# Study Guide: A Two-Helix Binder on a STAS/SEC14 Domain

One glutamate stands out in this site: it is the only acidic residue on a surface that otherwise offers greasy patches, small polar groups and two arginines. The target is a STAS/SEC14 domain-containing protein from bacteria, and the binder is a 64-residue minibinder.

Target sequence: MRFDIARDDERRQLIVTVSGPVTTEDVSKLIAAVRGESVSTYGLLYDAREIDVNGEMTAYYIRDLAASARLHAPLGGASIAIVTNNEALHGLARMYASLIEGSGYLVEVFQDRESAARWLDETSIDRH

Starting binder sequence: SRERRRRQLRIELPVLKEGLRYLLRAIEDRKRRGDSDPETIESLEEIARELREMIPEVEEELEQ

Computed backbone of the complex, before any changes:
Amino acid sequence: MRFDIARDDERRQLIVTVSGPVTTEDVSKLIAAVRGESVSTYGLLYDAREIDVNGEMTAYYIRDLAASARLHAPLGGASIAIVTNNEALHGLARMYASLIEGSGYLVEVFQDRESAARWLDETSIDRH
Amino acid sequence: SRERRRRQLRIELPVLKEGLRYLLRAIEDRKRRGDSDPETIESLEEIARELREMIPEVEEELEQ
């Protein structure tokens, strides 16, 4: 899995682009890199349109990731937008979103980056 | 703590069931269209198989 992280300080968004087959090592590196940005009040945009499900993605792993996200939920809340254009990945993203929702996360799944970024802007305003 | 875990499992169970239903529909739609590679379909079917195993495990834990 490859990933790129970009900060948009004007919109207060952290934009993560991911591609290729998922590996547990690369997901751990991504989580550490996102935490290293030290912007826990930013909206998170995960662009996963180029992700490949034939890596180490398993139902058990998805559930473990959700449990970890719940344990590390920021007290002020977090808004997460996930961008997928693949119906099967959309379903997996919805399952993950539902597993972490209500633990301080607002999560939504989109088909394009612009809609995701607008939603993050709207939820940032509501949190202020 | 046992009660906290049971509350969490009660939240998770319907989410896992809905995830499986959605995934099975997505797999069937891909097969009907015929435009997906076999490795992608097999990977999705493995995830669906894991959900089918996981759901009764959660149900058994809730019965205890």

The glutamate is the target's E87. Beside it lie N86, A88, H90, G91 and L92; further along come M95, S98 and L99. The arginines are R63 and R70, and a loop running through V53, N54, G55, M57 and T58 leads to A59 and Y60. In the starting model, the binder's helix 1 runs from near R70, past M95, to the neighborhood of E87. Its helix 2 runs from V53 and N54 to Y60 and R63.

The structures here are computed, and so is everything said about binding; nothing was observed in an experiment. Each trial is compared with the incumbent, the best design so far, and a swap is carried forward only if its trial replaces the incumbent.

## Trial 1: I47L

Problem: Binder residue I47 sits midway along helix 2, facing the target. What happens when isoleucine becomes leucine, a side chain of the same size and greasiness?

Solution: The swap is predicted to diminish binding severely, so the incumbent stays. I47 packs against the target's A59 and L92. With L47 the model gives no trustworthy placement of the binder, so there are no new contacts to read. Size and greasiness are unchanged, so neither explains the result; the shape of the side chain may matter, but the contacts cannot show it.

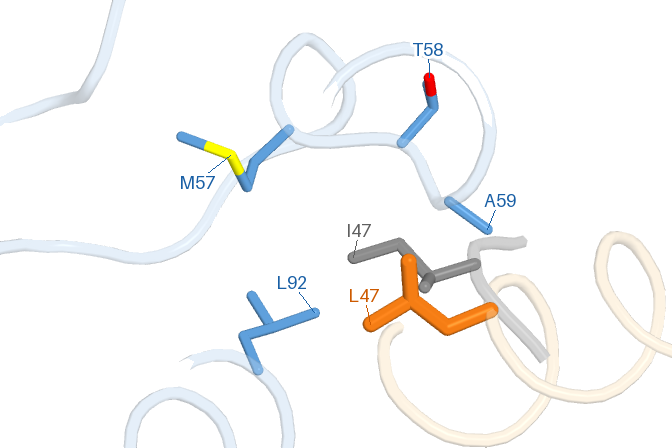
Close-up of I47L with target residues M57, T58, A59 and L92; the old side chain is gray, the new one orange and the target blue. The close-ups each come from a single predicted structure, whose polar contacts are dashed; the text counts only contacts that most of the models share.

## Trial 2: E12Q

Problem: Binder residue E12 lies in the first half of helix 1. What if its acid gives way to glutamine, similar in size but uncharged?

Solution: Binding is again predicted to diminish by a large margin, and E12 is kept. E12 forms salt bridges with the target's R63 and R70 and also packs on L99. Q12 leaves the model without a dependable pose. A likely reason is charge: glutamine cannot form a salt bridge with either arginine.

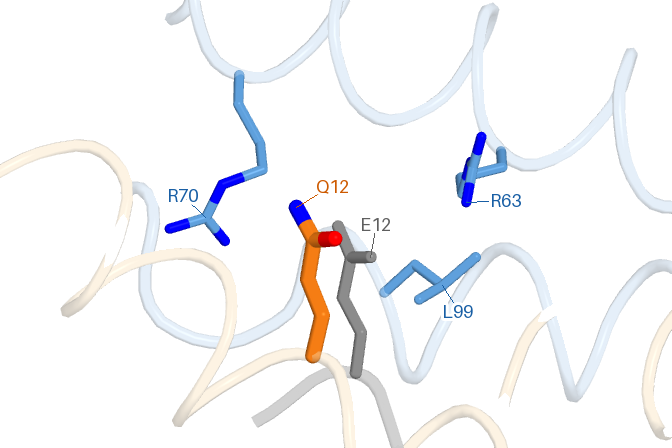
Close-up of E12Q with target residues R63, R70 and L99.

## Trial 3: E39I and I47V

Problem: Two swaps arrive together in helix 2. E39, near the start of the helix, becomes isoleucine, and I47 becomes the smaller valine. How does the pair fare?

Solution: Much worse than the incumbent, by prediction, and both swaps are dropped. E39 has only a marginal contact with the target's N54, and I39 has no lasting one. V47 still meets A59 but loses L92, and Q8 in helix 1 no longer packs on R70. Valine's smaller size may account for the lost L92 contact, though the trial cannot divide the blame between the two swaps.

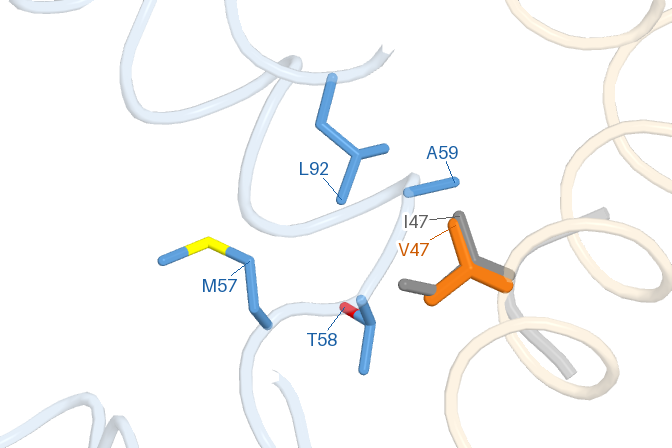
Close-up of I47V with target residues M57, T58, A59 and L92.

## Trial 4: E39H

Problem: E39 is now changed alone, to histidine. Does trading an acid for an aromatic ring at this position matter?

Solution: Hardly at all: predicted binding is about level, and the incumbent keeps E39. H39 packs on N54, where E39 makes only slight contact. Meanwhile, R30 in helix 1 loses its hydrogen bond to the target's N86. The gain and the loss may roughly offset each other.

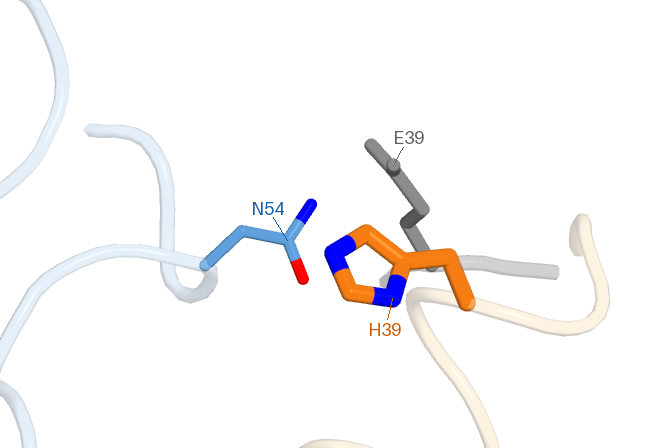
Close-up of E39H with target residue N54.

## Trial 5: E12D

Problem: Position 12 in helix 1 returns, this time as aspartate. The charge stays, but the side chain is shorter. Is the charge enough?

Solution: Not fully. The swap is predicted to diminish binding, clearly but less drastically than E12Q, and E12 remains. D12 still packs on L99 and holds its salt bridge with R70, but the one with R63 is gone. The shorter side chain probably reaches only one of the two arginines.

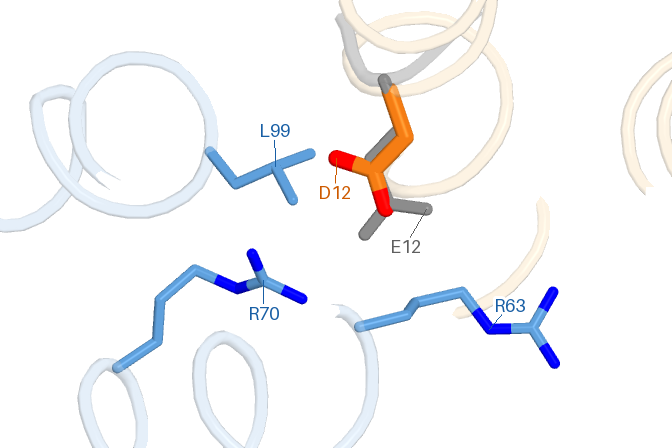
Close-up of E12D with target residues R63, R70 and L99.

## Trial 6: R30F and R33E

Problem: Near the end of helix 1, two arginines change together: R30 to phenylalanine and R33 to glutamate. What does this do beside the target's acidic patch?

Solution: The pair is predicted to diminish binding, and neither swap is carried forward. R30 hydrogen-bonds to N86, while F30 packs on N86 and A88 instead. R33 lightly touches E87; E33 has no steady contact. E39 gains packing on N54, which evidently does not compensate. Together the swaps remove two positive charges near E87, a plausible reason for the drop, but their separate effects stay unknown.

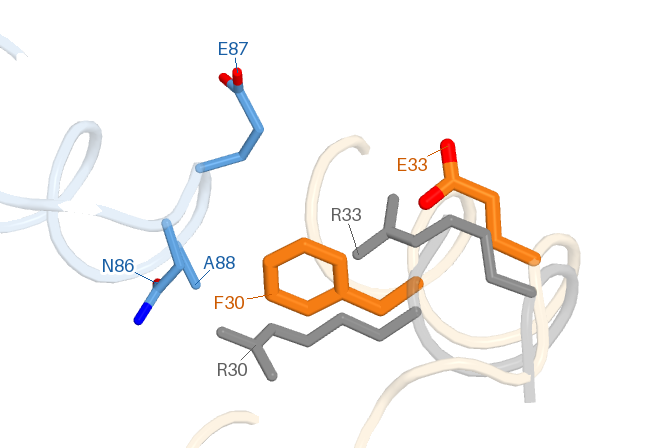
Close-up of R30F and R33E with target residues N86, E87 and A88.

## Trial 7: D29R

Problem: Binder residue D29 is also near the end of helix 1. What if this acid becomes arginine, reversing its charge?

Solution: The swap is predicted to boost binding, and D29R joins the incumbent. D29 sits close to the target's E87, with like charges facing each other. R29 packs on E87 and forms a salt bridge with it. Replacing repulsion with attraction is the likely reason.

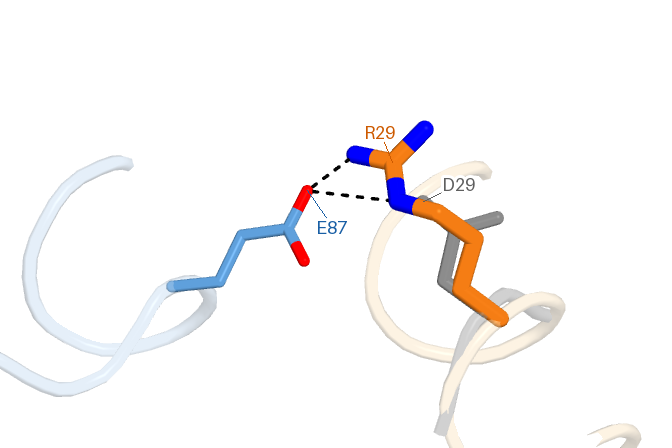
Close-up of D29R with target residue E87.

## Trial 8: R29Q and E50R

Problem: The incumbent's R29 becomes neutral glutamine, while E50, in the second half of helix 2, becomes arginine. Can the design absorb both?

Solution: No; the prediction falls sharply, and both swaps are rejected. R29 has its salt bridge with E87. E50 packs on T58 and Y60, and its side chain hydrogen-bonds to the backbone of A59. The changed design yields no reliable pose, so no replacement contacts can be described. Losing the positive charge opposite E87 probably hurts, but the share due to E50R cannot be separated.

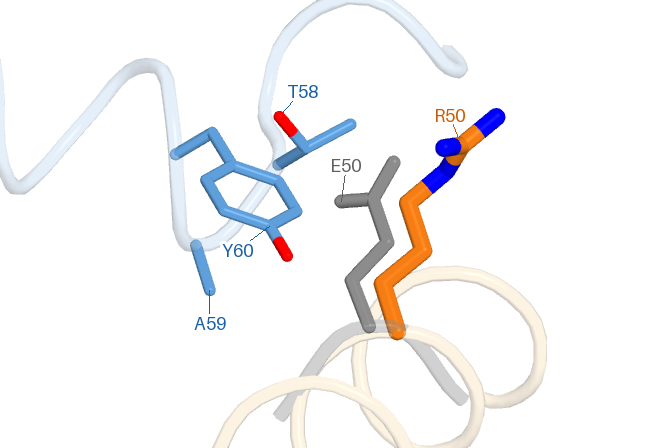
Close-up of E50R with target residues T58, A59 and Y60.

## Trial 9: E39T and E50L

Problem: Two acids in helix 2 lose their charge: E39 becomes threonine and E50 becomes leucine. Does a less charged helix suit the target?

Solution: This pair, too, is predicted to diminish binding heavily, and the incumbent is unchanged. E39 packs on N54, and E50 has the T58, Y60 and A59 contacts described above. The new model is too uncertain to show what T39 or L50 does. Leucine cannot replace the side-chain hydrogen bond to A59, which may contribute, but the trial does not isolate it.

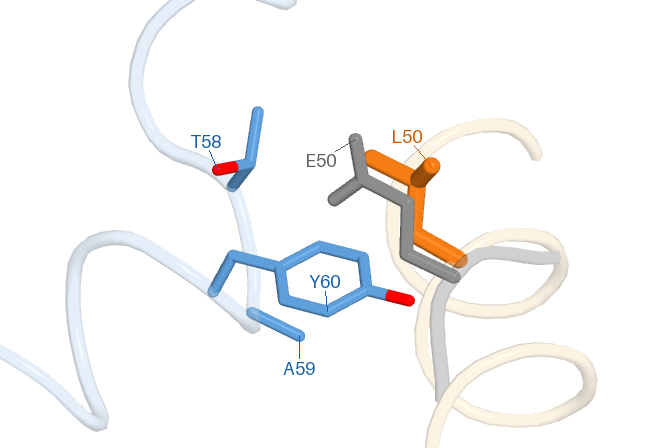
Close-up of E50L with target residues T58, A59 and Y60.

## Trial 10: V15I

Problem: V15 lies in helix 1, one turn on from E12. What does the slightly larger isoleucine do there?

Solution: It is predicted to boost binding, and V15I is carried forward. Both side chains pack on the same three target residues, M95, S98 and L99, so the list of contacts does not explain the gain. Isoleucine's extra bulk may simply fill this greasy patch better.

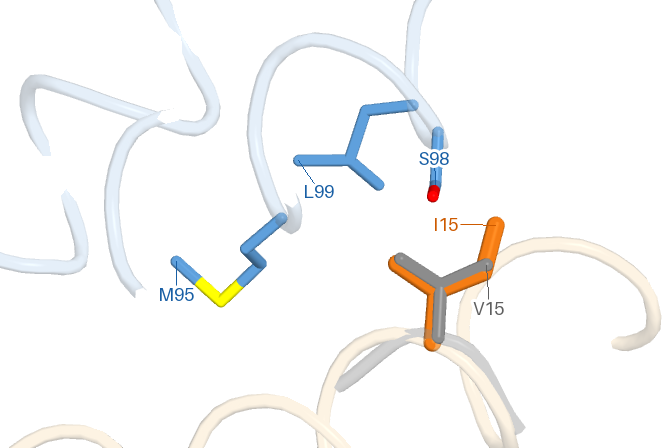
Close-up of V15I with target residues M95, S98 and L99.

## Trial 11: E39H

Problem: The histidine swap at position 39 is repeated, now on an incumbent carrying D29R and V15I. Does the new background change its effect?

Solution: No real difference is predicted, and E39 stays. This time E39 is the one packing on N54, while H39 only grazes it. With contact at N54 shifting either way and the prediction holding level, this spot at the edge seems to carry little weight.

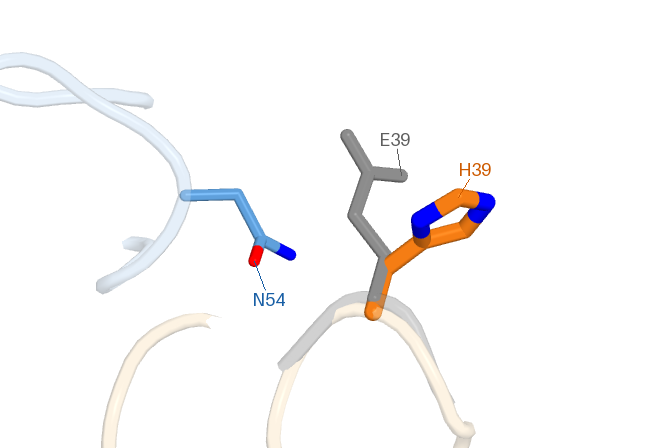
Close-up of E39H with target residue N54.

## Trial 12: L51P and E53N

Problem: In the second half of helix 2, L51 becomes proline and E53 becomes asparagine. Can the helix take it?

Solution: Predicted binding drops a long way, and both swaps are discarded. L51 packs on A59 and M95, and E53 lightly touches Y60. Afterwards the model no longer settles on a credible pose. Proline tends to break helices, which is the likelier cause, though E53N is not tested alone.

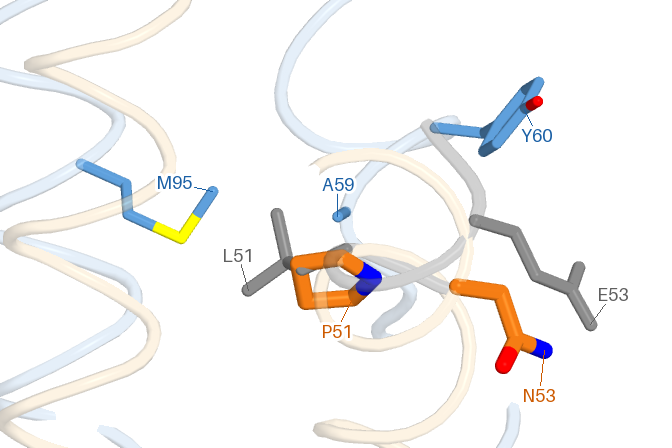
Close-up of L51P and E53N with target residues A59, Y60 and M95.

## Trial 13: L23F and E50D

Problem: L23 in helix 1 becomes phenylalanine, and E50 in helix 2 becomes the shorter aspartate. What does this pairing bring?

Solution: The pair is predicted to boost binding, and both swaps enter the incumbent. L23 only brushes A88 and L92, whereas F23 packs on A88, G91 and L92. D50 keeps Y60 but gives up T58 and the hydrogen bond to A59's backbone. Elsewhere, Y22 gains a hydrogen bond to the backbone of E87, R30 trades its bond with N86 for a salt bridge with E87, and E53 hydrogen-bonds to Y60. A26 stops packing on A88, and R29 stops packing on E87. The larger aromatic ring may explain the new packing, but the credit cannot be assigned to either swap.

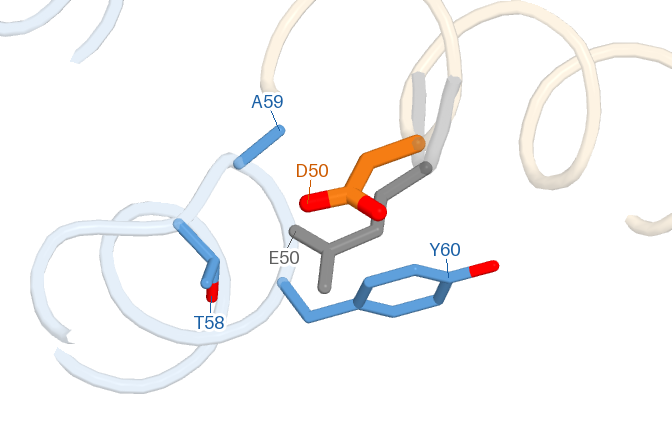
Close-up of E50D with target residues T58, A59 and Y60.

## Trial 14: T40Q and S43L

Problem: Early in helix 2, T40 becomes the longer glutamine and S43 becomes greasy leucine. How do the two fare together?

Solution: They are predicted to boost binding, and both are kept. T40 has no steady contact, while Q40 hydrogen-bonds to N86. S43 hydrogen-bonds to the backbone of V53; L43 gives that up to pack on V53, N54 and A88. Added length at 40 and added greasy surface at 43 both fit the gain, but the trial does not weigh one against the other.

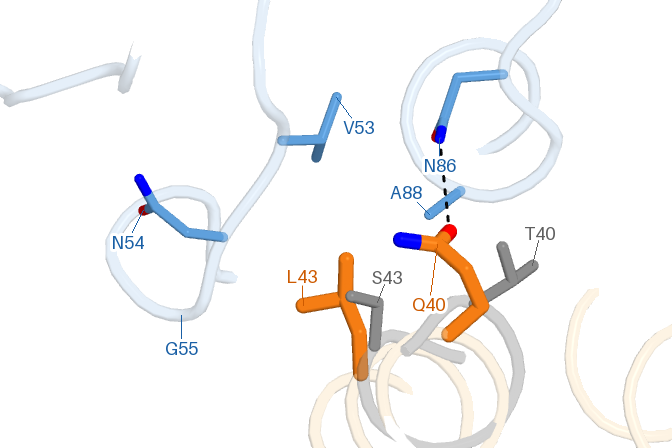
Close-up of S43L and T40Q with target residues V53, N54, G55, N86 and A88.

## Trial 15: L43I

Problem: The incumbent's L43 becomes isoleucine, equal in size but branched differently. Does the position notice?

Solution: Barely, if at all; predicted binding is about the same, and L43 stays. I43 packs on V53 but no longer on N54 or A88. The lost contacts cost little in the prediction, perhaps because the side chain is just as greasy.

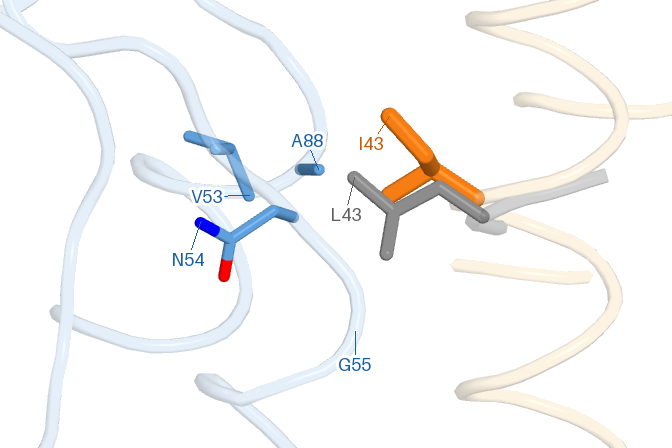
Close-up of L43I with target residues V53, N54, G55 and A88.

## Trial 16: L43Y and D50H

Problem: Two rings enter helix 2: L43 becomes tyrosine and D50 becomes histidine. Do larger side chains help?

Solution: The prediction is essentially flat, so neither swap is adopted. Y43 packs on V53, N54, G55 and A88, and its side chain hydrogen-bonds to the backbone of N54 and M57. H50 packs on T58 as well as Y60. Why these extra contacts bring no gain is not clear from the model, and one swap could be masking the other.

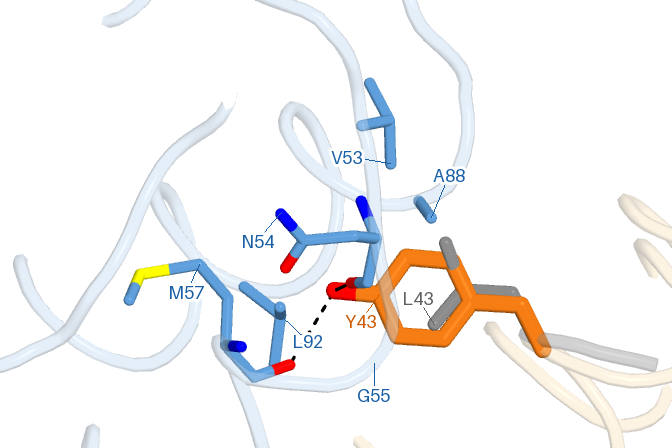
Close-up of L43Y with target residues V53, N54, G55, M57, A88 and L92.

## Trial 17: L16I and Q40H

Problem: L16 in helix 1 becomes isoleucine, and Q40 in helix 2 becomes histidine. Does either open a better route to the target?

Solution: Nothing suggests so: the pair is predicted to leave binding about where it was, and the incumbent stands. L16 skims M95, while I16 skims R63. Q40 hydrogen-bonds to N86, and H40 does so to E87 instead. The bond from E53 to Y60 disappears as E57 forms one. One polar contact replaces another, which may be why little changes.

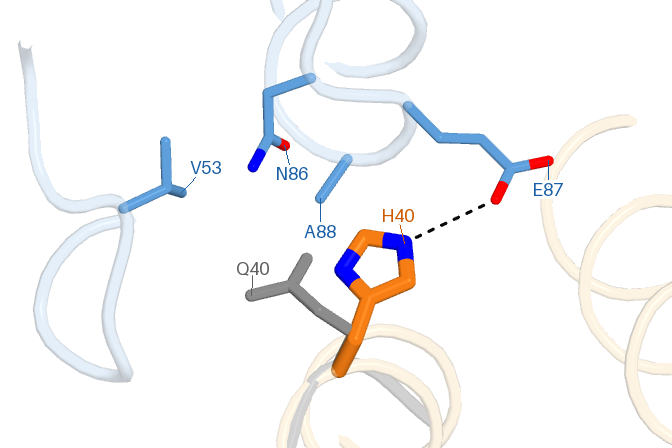
Close-up of Q40H with target residues V53, N86, E87 and A88.

## The Overall Best

The best design is the one from trial 14, carrying D29R, V15I, L23F, E50D, T40Q and S43L. It is predicted to bind far better than the starting design, with a confidently modelled interface.

Final binder sequence: SRERRRRQLRIELPILKEGLRYFLRAIERRKRRGDSDPEQIELLEEIARDLREMIPEVEEELEQ

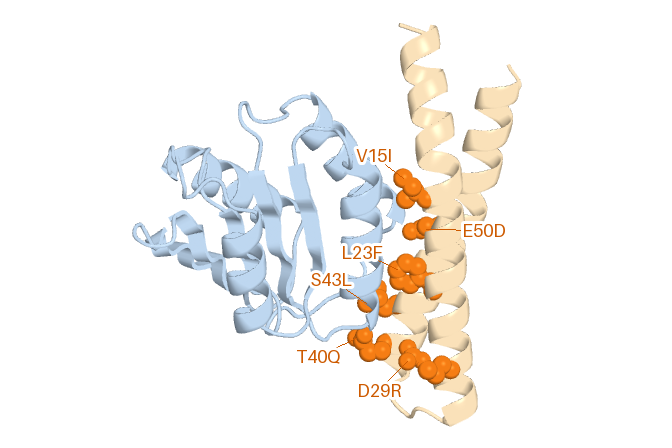
The whole final complex, target pale blue and binder pale orange, with the side chains that differ from the start as orange spheres.

## What This Target Wants from a Binder

The predictions favor matching charge at both ends of helix 1. Position 12 wants an acid long enough to reach both R63 and R70: glutamate does better than aspartate, and neutral glutamine does far worse. Near E87, position 29 favors arginine over aspartate. Arginine at 30 also pairs with E87 in the final model, though its value was tested only alongside a change at 33.

Between these ends, the predictions favor greasy side chains. Isoleucine suits position 15, against S98 and L99, and phenylalanine at 23 covers A88, G91 and L92, though its benefit is not isolated from E50D. Position 47 appears exacting: isoleucine stays, leucine alone fails badly, and valine fails in a pair. At 43, leucine, isoleucine and possibly tyrosine score alike, so greasy contact there seems to matter more than exact shape.

Polar contacts complete the interface. Glutamine at 40 reaches N86, and histidine may serve equally well. Position 50, beside Y60, accepts aspartate and perhaps histidine; arginine and leucine appear only in failing pairs, so the case against them is suggestive. Position 39 tolerates glutamate or histidine and offers little to gain.

What to avoid, on these predictions, is an acid facing E87, the loss of the acid facing R63 and R70, and, probably, proline within helix 2.